# Substitutions in a minibinder against the ribonuclease P protein component of Floricoccus

Target sequence: MKKSYRIKSSQDFQRILGKKDTFANRKFVIYKDEASEKHYRVGISVGKKIGNAVTRNRVKRLVRHSLMEFSPNIENFDFLVIVRVGVEDLDFTEIKKNLKHALKHAEIYRDGDLS

Starting binder sequence: QELSEEEEKEERRRSYKFLLKELYEIEEKLFEGGDEETMEEAKEMLKEIIEVINDQFLIDFLKSIIETKDVEDFFIFILLLIDVLEDELEELDQ

Computed backbone of the complex, before any changes:
């Protein structure tokens, strides 16, 4: 995932958290605000409670890979993906399904227009 | 005096590792039972860290975290900084 698509500044995190535009399912919490660039930007959080470094890196990689696959369907937003306990037990297909579900409800993901 | 590019990277590595160690401890306490008292204790710890670090990016980040009033938002903010620092350290380590 390109560095320009990652949120790193405290000012941006503070703005997005403060917007309180959020959706949660059992595996993910999404925070959203209007895009600051001409493309989406994302911050990902995987806490130590998810597991050891190997486990957390696996989860982080799979979430990033999911977002890359979803990229054509992601509307221009600045958003945060907060990983909840239990994601570490999911395979890649399940992670994609649960992340897509959360992003759809947050109105960030739109299914492809086949017309 | 200007530091060499390599000396600046090493200083950042040291600062990020120092802060990460402290943030992991804060994360553990908040996970075990994060309430307002725990949050305020963590804020005092962060204020002390600000006094000893020289990295303006880290200082600004920590100040933003300290200003957070909601315990859940504070915890999320801690997690976000941890993730940013872990990514930055990986880049520094090549």
């Amino acid at each position: 995932m390109k560095k320009s698509y990652r949120i790193k500044s405290s000012q941006d995190f503070q703005r997005i958290l403060g917007k309180k535009d959020t959706f949660a399912n059992r595996k993910f919490v999404i925070y959203k605000d209007e895009a600051s660039e001409k493309h989406y930007r994302v911050g990902i959080s995987v806490g130590k409670k998810i597991g050891n470094a190997v486990t957390r890196n696996r989860v982080k990689r799979l979430v990033r890979h999911s977002l890359m696959e979803f990229s054509p369907n992601i509307e221009n937003f600045d958003f945060l993906v907060i990983v909840r306990v239990g994601v570490e037990d999911l395979d890649f297909t399940e992670i994609k399904k649960n992340l897509k579900h959360a992003l759809k409800h947050a109105e960030i993901y739109r299914d492809g227009d086949l017309s | 005096q200007e530091l060499s590019e390599e000396e600046e990277k090493e200083e950042r590595r040291r600062s990020y590792k120092f802060l990460l160690k402290e943030l992991y401890e804060i994360e553990e306490k908040l996970f075990e039972g994060g309430d307002e008292e725990t949050m305020e204790e963590a804020k005092e710890m962060l204020k002390e860290i600000i006094e000893v670090i020289n990295d303006q990016f880290l200082i600004d980040f920590l100040k933003s975290i300290i200003e957070t009033k909601d315990v859940e938002d504070f915890f999320i903010f801690i997690l976000l900084l941890i993730d940013v620092l872990e990514d930055e350290l990986e880049e520094l380590d090549q």

All structures and effects on binding described here were computed, and none was measured in the laboratory.

## Round 1: D83N

D83, in helix 4 of the binder, formed a salt bridge with target K60. Its substitution by asparagine was predicted to strengthen binding and was kept. N83 hydrogen-bonded to target K60 and the I44 backbone, and lay against I44 and S45. An amide can donate as well as accept hydrogen bonds, which probably suited the exposed backbone of this strand.

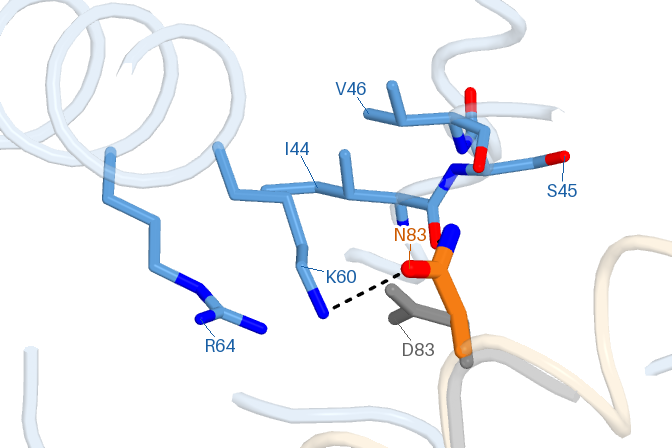
D83N beside target I44, S45, V46, K60 and R64, with the old side chain gray, the new one orange and target residues blue. In every panel, a dashed line is a polar contact in that particular model; the text counts only contacts that most of the models share.

## Round 2: E27K/E67F/E86D

Binder E27 (helix 1) contacted target G47 and K48, hydrogen-bonding to the K48 backbone. E67 (helix 3) grazed target Q14, and E86 (helix 4) formed salt bridges with target R56 and K60. The calculation strongly disfavored the combination, which was dropped. No reliable binding arrangement emerged. Placing a lysine near target K48 may have been costly, but the substitutions could not be judged separately.

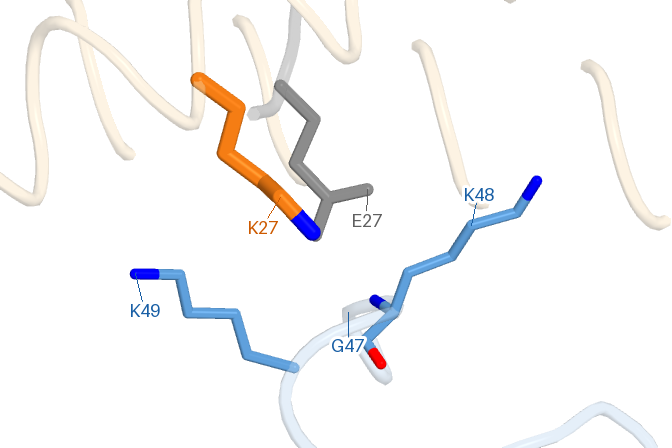
E27K with target G47, K48 and K49.

## Round 3: L79I

L79, in binder helix 4, made only glancing contact with target S45 and G47. Isoleucine came out ahead in the prediction and was retained. I79 sat more closely against both residues, suggesting that branching near the backbone fitted this surface better. Binder L80 shifted its contact from target L80 to S45, while binder N83 gained a hydrogen bond to the target V46 backbone and lost the one to K60.

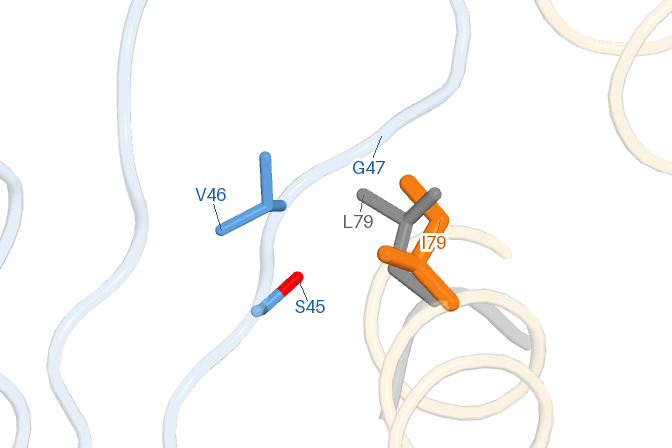
L79I with target S45, V46 and G47.

## Round 4: F31N

F31, in binder helix 1, rested against target K49. The asparagine variant outperformed the best design so far in silico and replaced it. N31 still touched K49, so the contacts did not explain the gain, although a small polar group may suit a lysine neighbor better than an aromatic ring does.

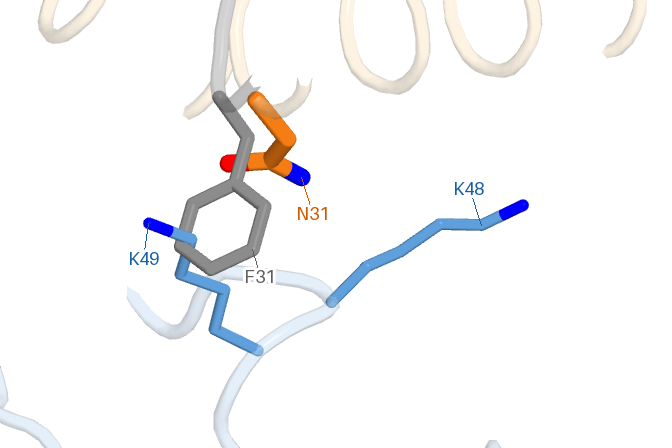
F31N with target K48 and K49.

## Round 5: S64T

S64, in binder helix 3, hydrogen-bonded to target S10. Threonine was predicted to be tolerated, with no clear gain, and was not adopted in this round. T64 preserved the hydrogen bond and added contact with target S10 and Q14, but its extra methyl group apparently contributed little.

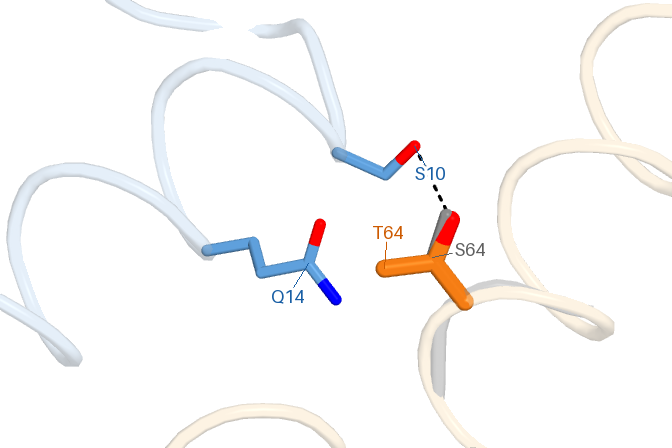
S64T with target S10 and Q14.

## Round 6: F57Y/S64T/E91D

In binder helix 3, F57 brushed target K8 and S64 hydrogen-bonded to target S10. E91, in helix 4, lay against target K3 and formed salt bridges with K3 and R6. The set was favored by the calculation, and all three substitutions were carried forward.

Y57 hydrogen-bonded to the target K8 backbone, T64 behaved as in round 5, and D91 kept the glutamate's contacts. Binder F77 lost touch with target S10. The new tyrosine hydroxyl was a plausible source of the gain, though it was not tested alone.

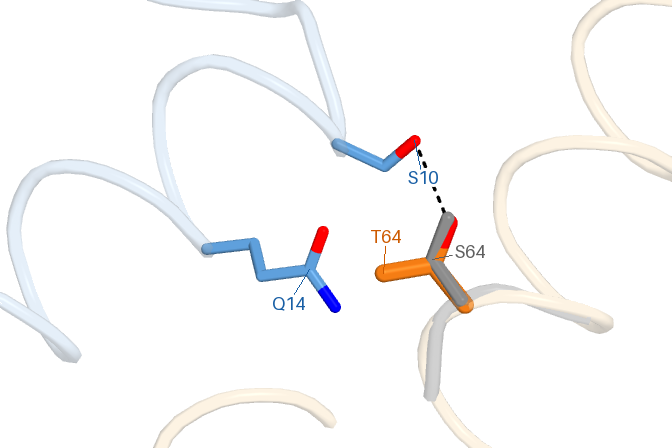
S64T with target S10 and Q14.

## Round 7: N83F

Binder N83 hydrogen-bonded to the backbone of target V46. Phenylalanine was predicted to weaken binding severely and was rejected. The ring lay against target I44, K60 and R64, and target K60 switched its salt bridge from binder E86 to E90. The added surface probably could not compensate for losing the backbone hydrogen bond and crowding a polar site.

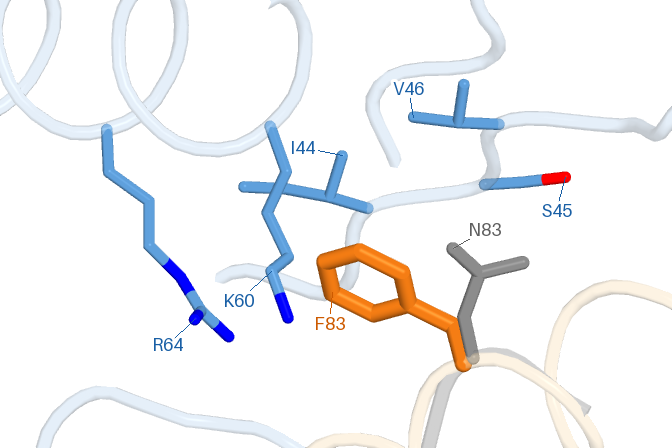
N83F with target I44, S45, V46, K60 and R64.

## Round 8: I76F/L80F/E86Y

These positions all lay in binder helix 4. I76 contacted target L17, Y31 and I82, L80 contacted target F13 and S45, and E86 paired with target R56 and K60. The variant fell far behind in the prediction and was discarded.

F76 kept the same partners, F80 turned from S45 toward target I7 and K8 while still touching F13, and Y86 only skimmed K60. Binder F61 and V84 lost target F13, and binder F77 lost target L17. The larger rings may have overfilled the hydrophobic patch, although no substitution was isolated.

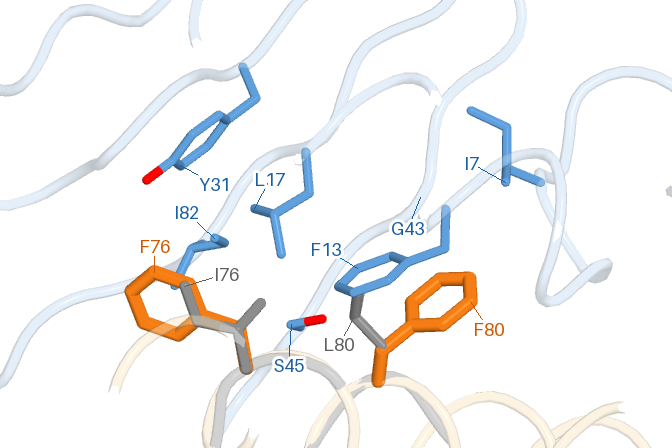
L80F and I76F with target I7, F13, L17, Y31, S45 and I82.

## Round 9: E86K

Binder E86 formed salt bridges with target R56 and K60. Reversing its charge left predicted binding essentially unchanged, and the glutamate stayed. K86 sat near the like charge of R56 but hydrogen-bonded to target N57, while the binder N83 backbone gained a hydrogen bond to K60. The salt bridges thus appeared replaceable, making position 86 a less likely cause of the setbacks in rounds 2 and 8.

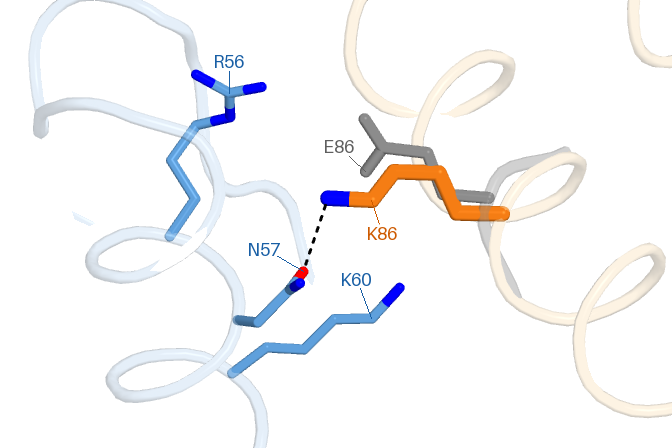
E86K with target R56, N57 and K60.

## Round 10: E8R

E8, in binder helix 1, had no persistent contact with the target. The calculation neither favored nor disfavored arginine, which was not kept. R8 also stayed clear of the target, probably leaving its charge with little influence.

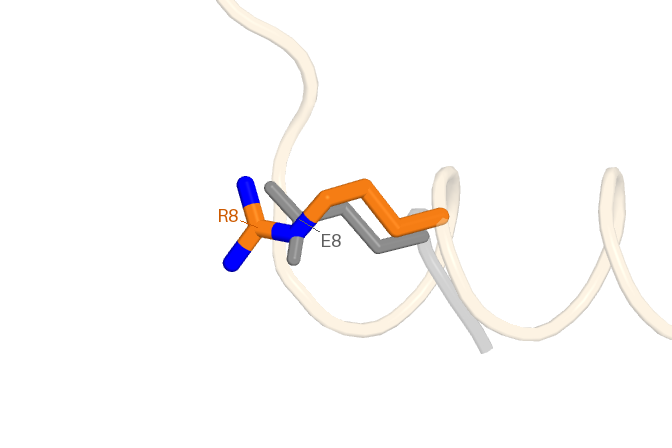
E8R, with no target residue near enough to be drawn.

## Round 11: Y57Q/F77N/I79Q

Binder Y57 hydrogen-bonded to the target K8 backbone. In helix 4, F77 covered target F13, Q14 and L17, and I79 lay against target S45 and G47. Together the substitutions were predicted to be highly damaging, and none was retained.

Q57 made no lasting contact, and N77 only grazed the ring's former partners. Q79 hydrogen-bonded to S45 and still touched G47, but binder N83 lost its bond to the target V46 backbone. Losing backbone hydrogen bonds and nonpolar contact together probably outweighed the new polar interactions.

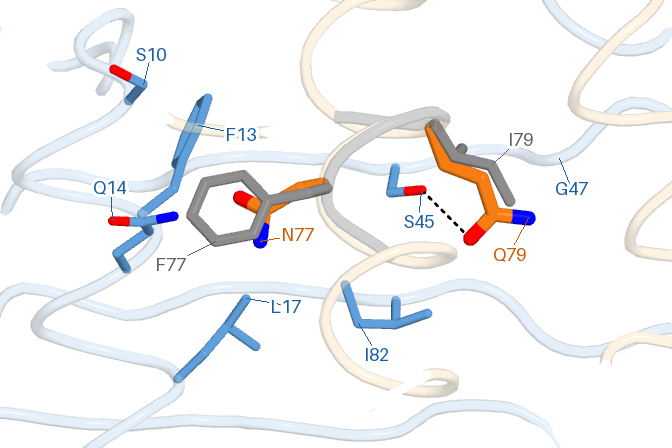
F77N and I79Q with target F13, Q14, L17, S45 and G47.

## Round 12: E28D/F61S/F75Y

Binder E28 (helix 1) lightly touched target K48, F61 (helix 3) rested on target S10 and F13, and F75 (helix 4) had no stable target partner. The combination was predicted to be advantageous and became the best design so far.

D28 formed a salt bridge with K48, S61 hydrogen-bonded to S10 as binder T64 lost that bond, and Y75 brushed target K49. Binder E67 gained a hydrogen bond to target Q14, while binder F77 and I79 reached target S10 and V46, respectively. Better polar pairing may have helped, but the gain could not be assigned to one substitution.

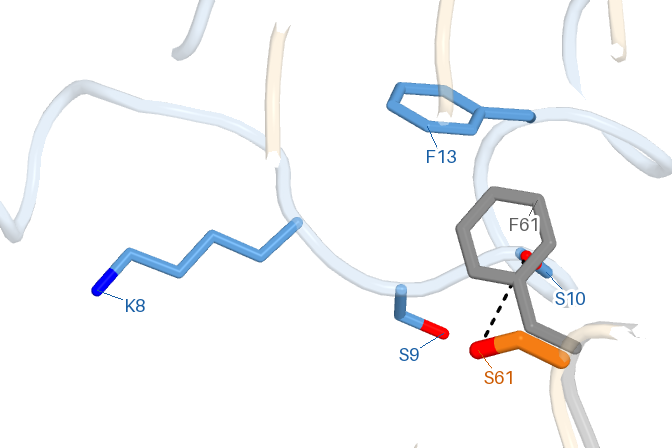
F61S with target K8, S9, S10 and F13.

## Round 13: L80I

Binder L80 sat against target F13, S45 and L80. Its isomer underperformed by a wide margin in silico, so leucine remained. I80 kept the other partners but lost S45. Binder I79 also parted from target V46, E67 from target Q14 and E86 from target R56. With side-chain volume unchanged, the likely cause was a shape mismatch that disturbed the seating of the helix.

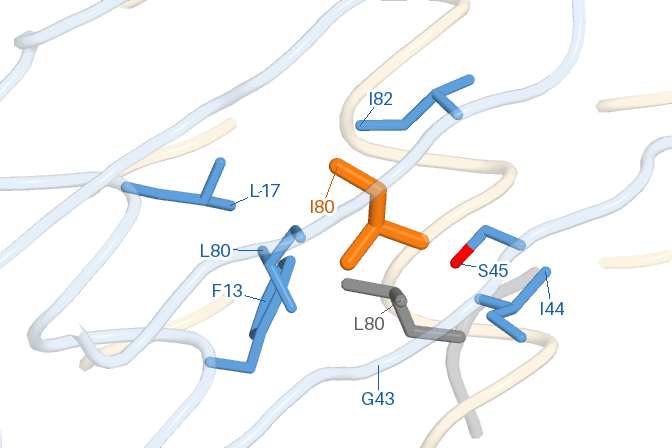
L80I with target F13, L17, S45, L80 and I82.

## Round 14: F77V

Binder F77 spanned target S10, F13, Q14 and L17. Valine came out about level in the prediction and was not adopted. V77 touched only F13. Binder T68 engaged target Q14 in place of T64 and E67, T64 moved to target Q11, and S61 lost its bond to target S10. A smaller nonpolar residue seemed sufficient here, perhaps because helix 3 could compensate.

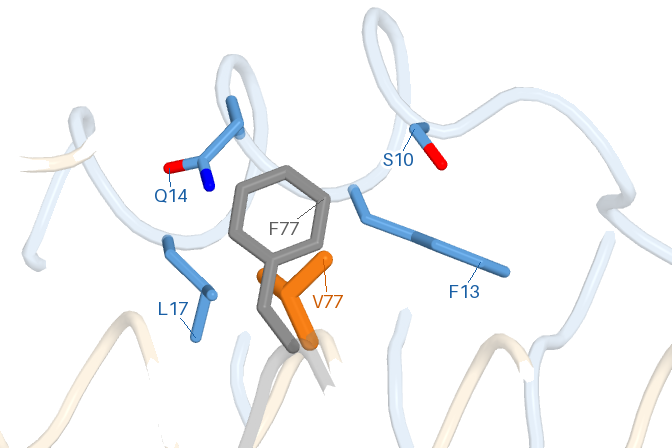
F77V with target S10, F13, Q14 and L17.

## Round 15: G33S

G33, in a binder loop, did not consistently touch the target. Serine had no appreciable effect on predicted binding, and glycine was retained. S33 likewise found no partner, as expected for a position outside the interface.

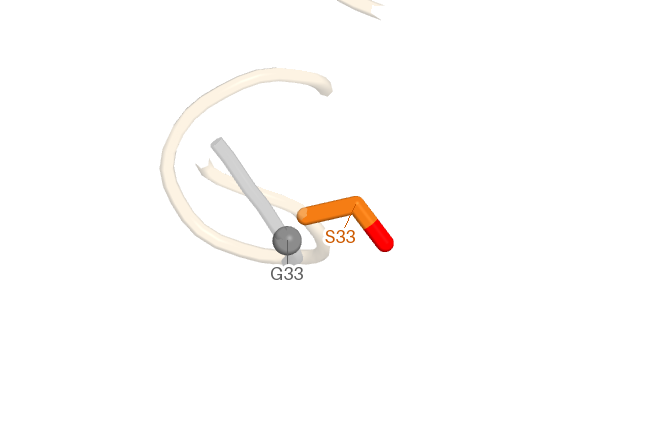
G33S, with no target residue within drawing range.

## Round 16: E90I

E90, in binder helix 4, formed a salt bridge with target R61. The isoleucine variant performed about as well in silico and was not carried forward. I90 made no sustained contact, suggesting that the ion pair had been worth little, as is common when water competes for the charges.

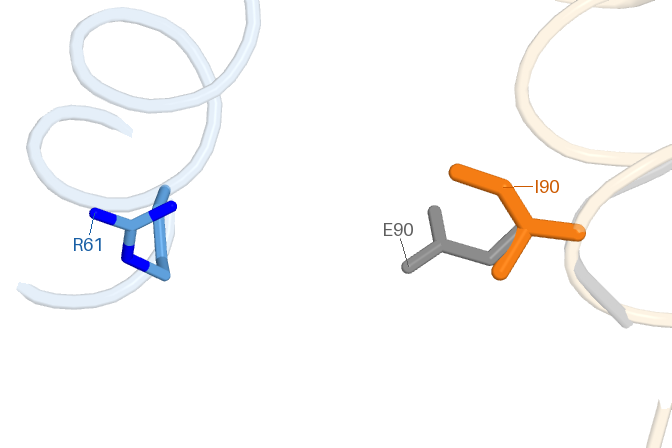
E90I with target R61.

## Round 17: L80Y

Binder L80 contacted target F13, S45 and L80. Tyrosine was heavily disfavored by the calculation and was rejected. Y80 hydrogen-bonded to the backbone of target K8, S9 and S10 and lay against S10 and F13, abandoning target S45 and L80. Binder I76 lost target Y31, I79 lost target V46, and E67 lost target Q14. As with isoleucine, a poor fit against the target strand seemed responsible, and new hydrogen bonds did not rescue it.

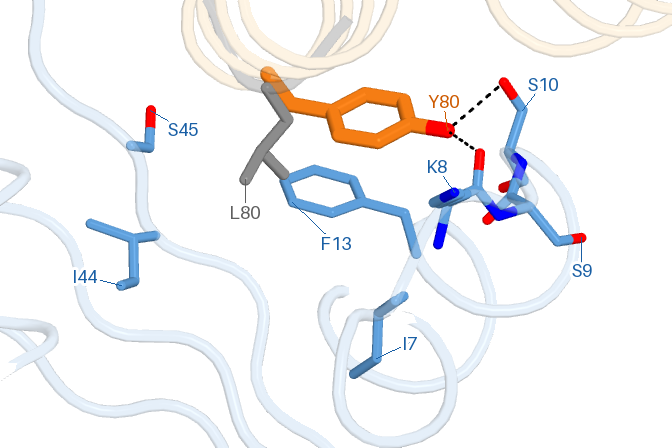
L80Y with target K8, S9, S10, F13 and S45.

## Round 18: D73P/Y75D/N83Q

In binder helix 4, D73 formed a salt bridge with target K20, Y75 skimmed target K49, and N83 hydrogen-bonded to the target V46 backbone. The set was predicted to weaken binding greatly and was dropped.

P73 only brushed target L17, D75 had no regular partner, and Q83 loosely approached target I44, V46 and K60 without the backbone bond. Binder E86 also lost target R56. Glutamine may have been too long, or proline may have disturbed the helix, but these effects were not separated.

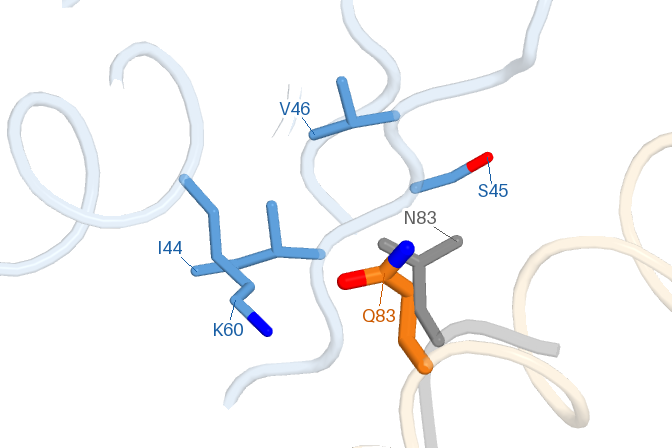
N83Q with target I44, S45, V46 and K60.

## Round 19: I79H

Binder I79 lay along target S45, V46 and G47. Histidine came out behind in the prediction and was not kept. Of those partners, H79 retained only G47. Its flat, polar ring probably followed this surface less closely than isoleucine did.

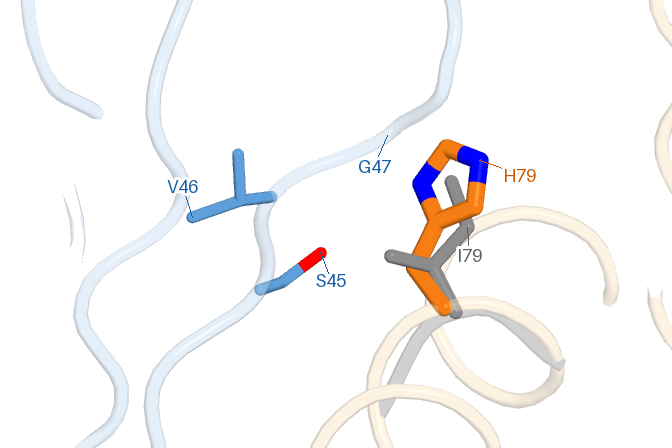
I79H with target S45, V46 and G47.

## The final design

The best design overall was that of round 12, carrying E28D/F31N/F57Y/F61S/S64T/F75Y/L79I/D83N/E91D. It far outperformed the starting binder in silico, and its interface was predicted with confidence.

Final binder sequence: QELSEEEEKEERRRSYKFLLKELYEIEDKLNEGGDEETMEEAKEMLKEIIEVINDQYLIDSLKTIIETKDVEDFYIFIILLINVLEDELEDLDQ

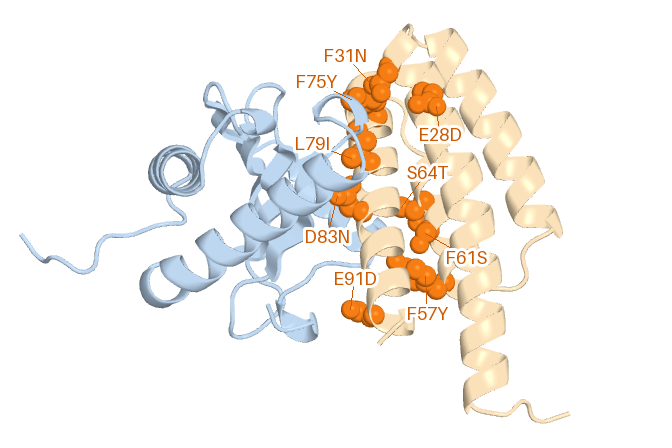
The final complex, with the target pale blue, the binder pale orange and side chains that differ from the start shown as orange spheres.

## What the predictions favor against this target

The predictions favored a closely fitted binder helix 4. Leucine was preferred at 80, against target F13, S45 and L80, and isoleucine at 79, along target S45 to G47. Asparagine was preferred at 83, where it bonded to the target backbone. Binder I76, F77 and V84 completed the nonpolar cover over target F13, L17 and Y31, and position 77 also tolerated valine.

Around this core, polar side chains were favored: binder N31 beside target K49 and, with evidence only from combined substitutions, D28 at target K48, Y57 at the target K8 backbone and S61 at target S10. Binder D73, D87, E88 and D91 complemented the target's lysines and arginines, but the salt bridges of E86 and E90 were each dispensable in the calculation.

The clearest substitutions to avoid were isoleucine or tyrosine at binder position 80, phenylalanine at 83 and, less severely, histidine at 79. Overall, the predictions rewarded matching the shape and backbone of the target's I44 to G47 segment more than adding bulk or preserving every salt bridge.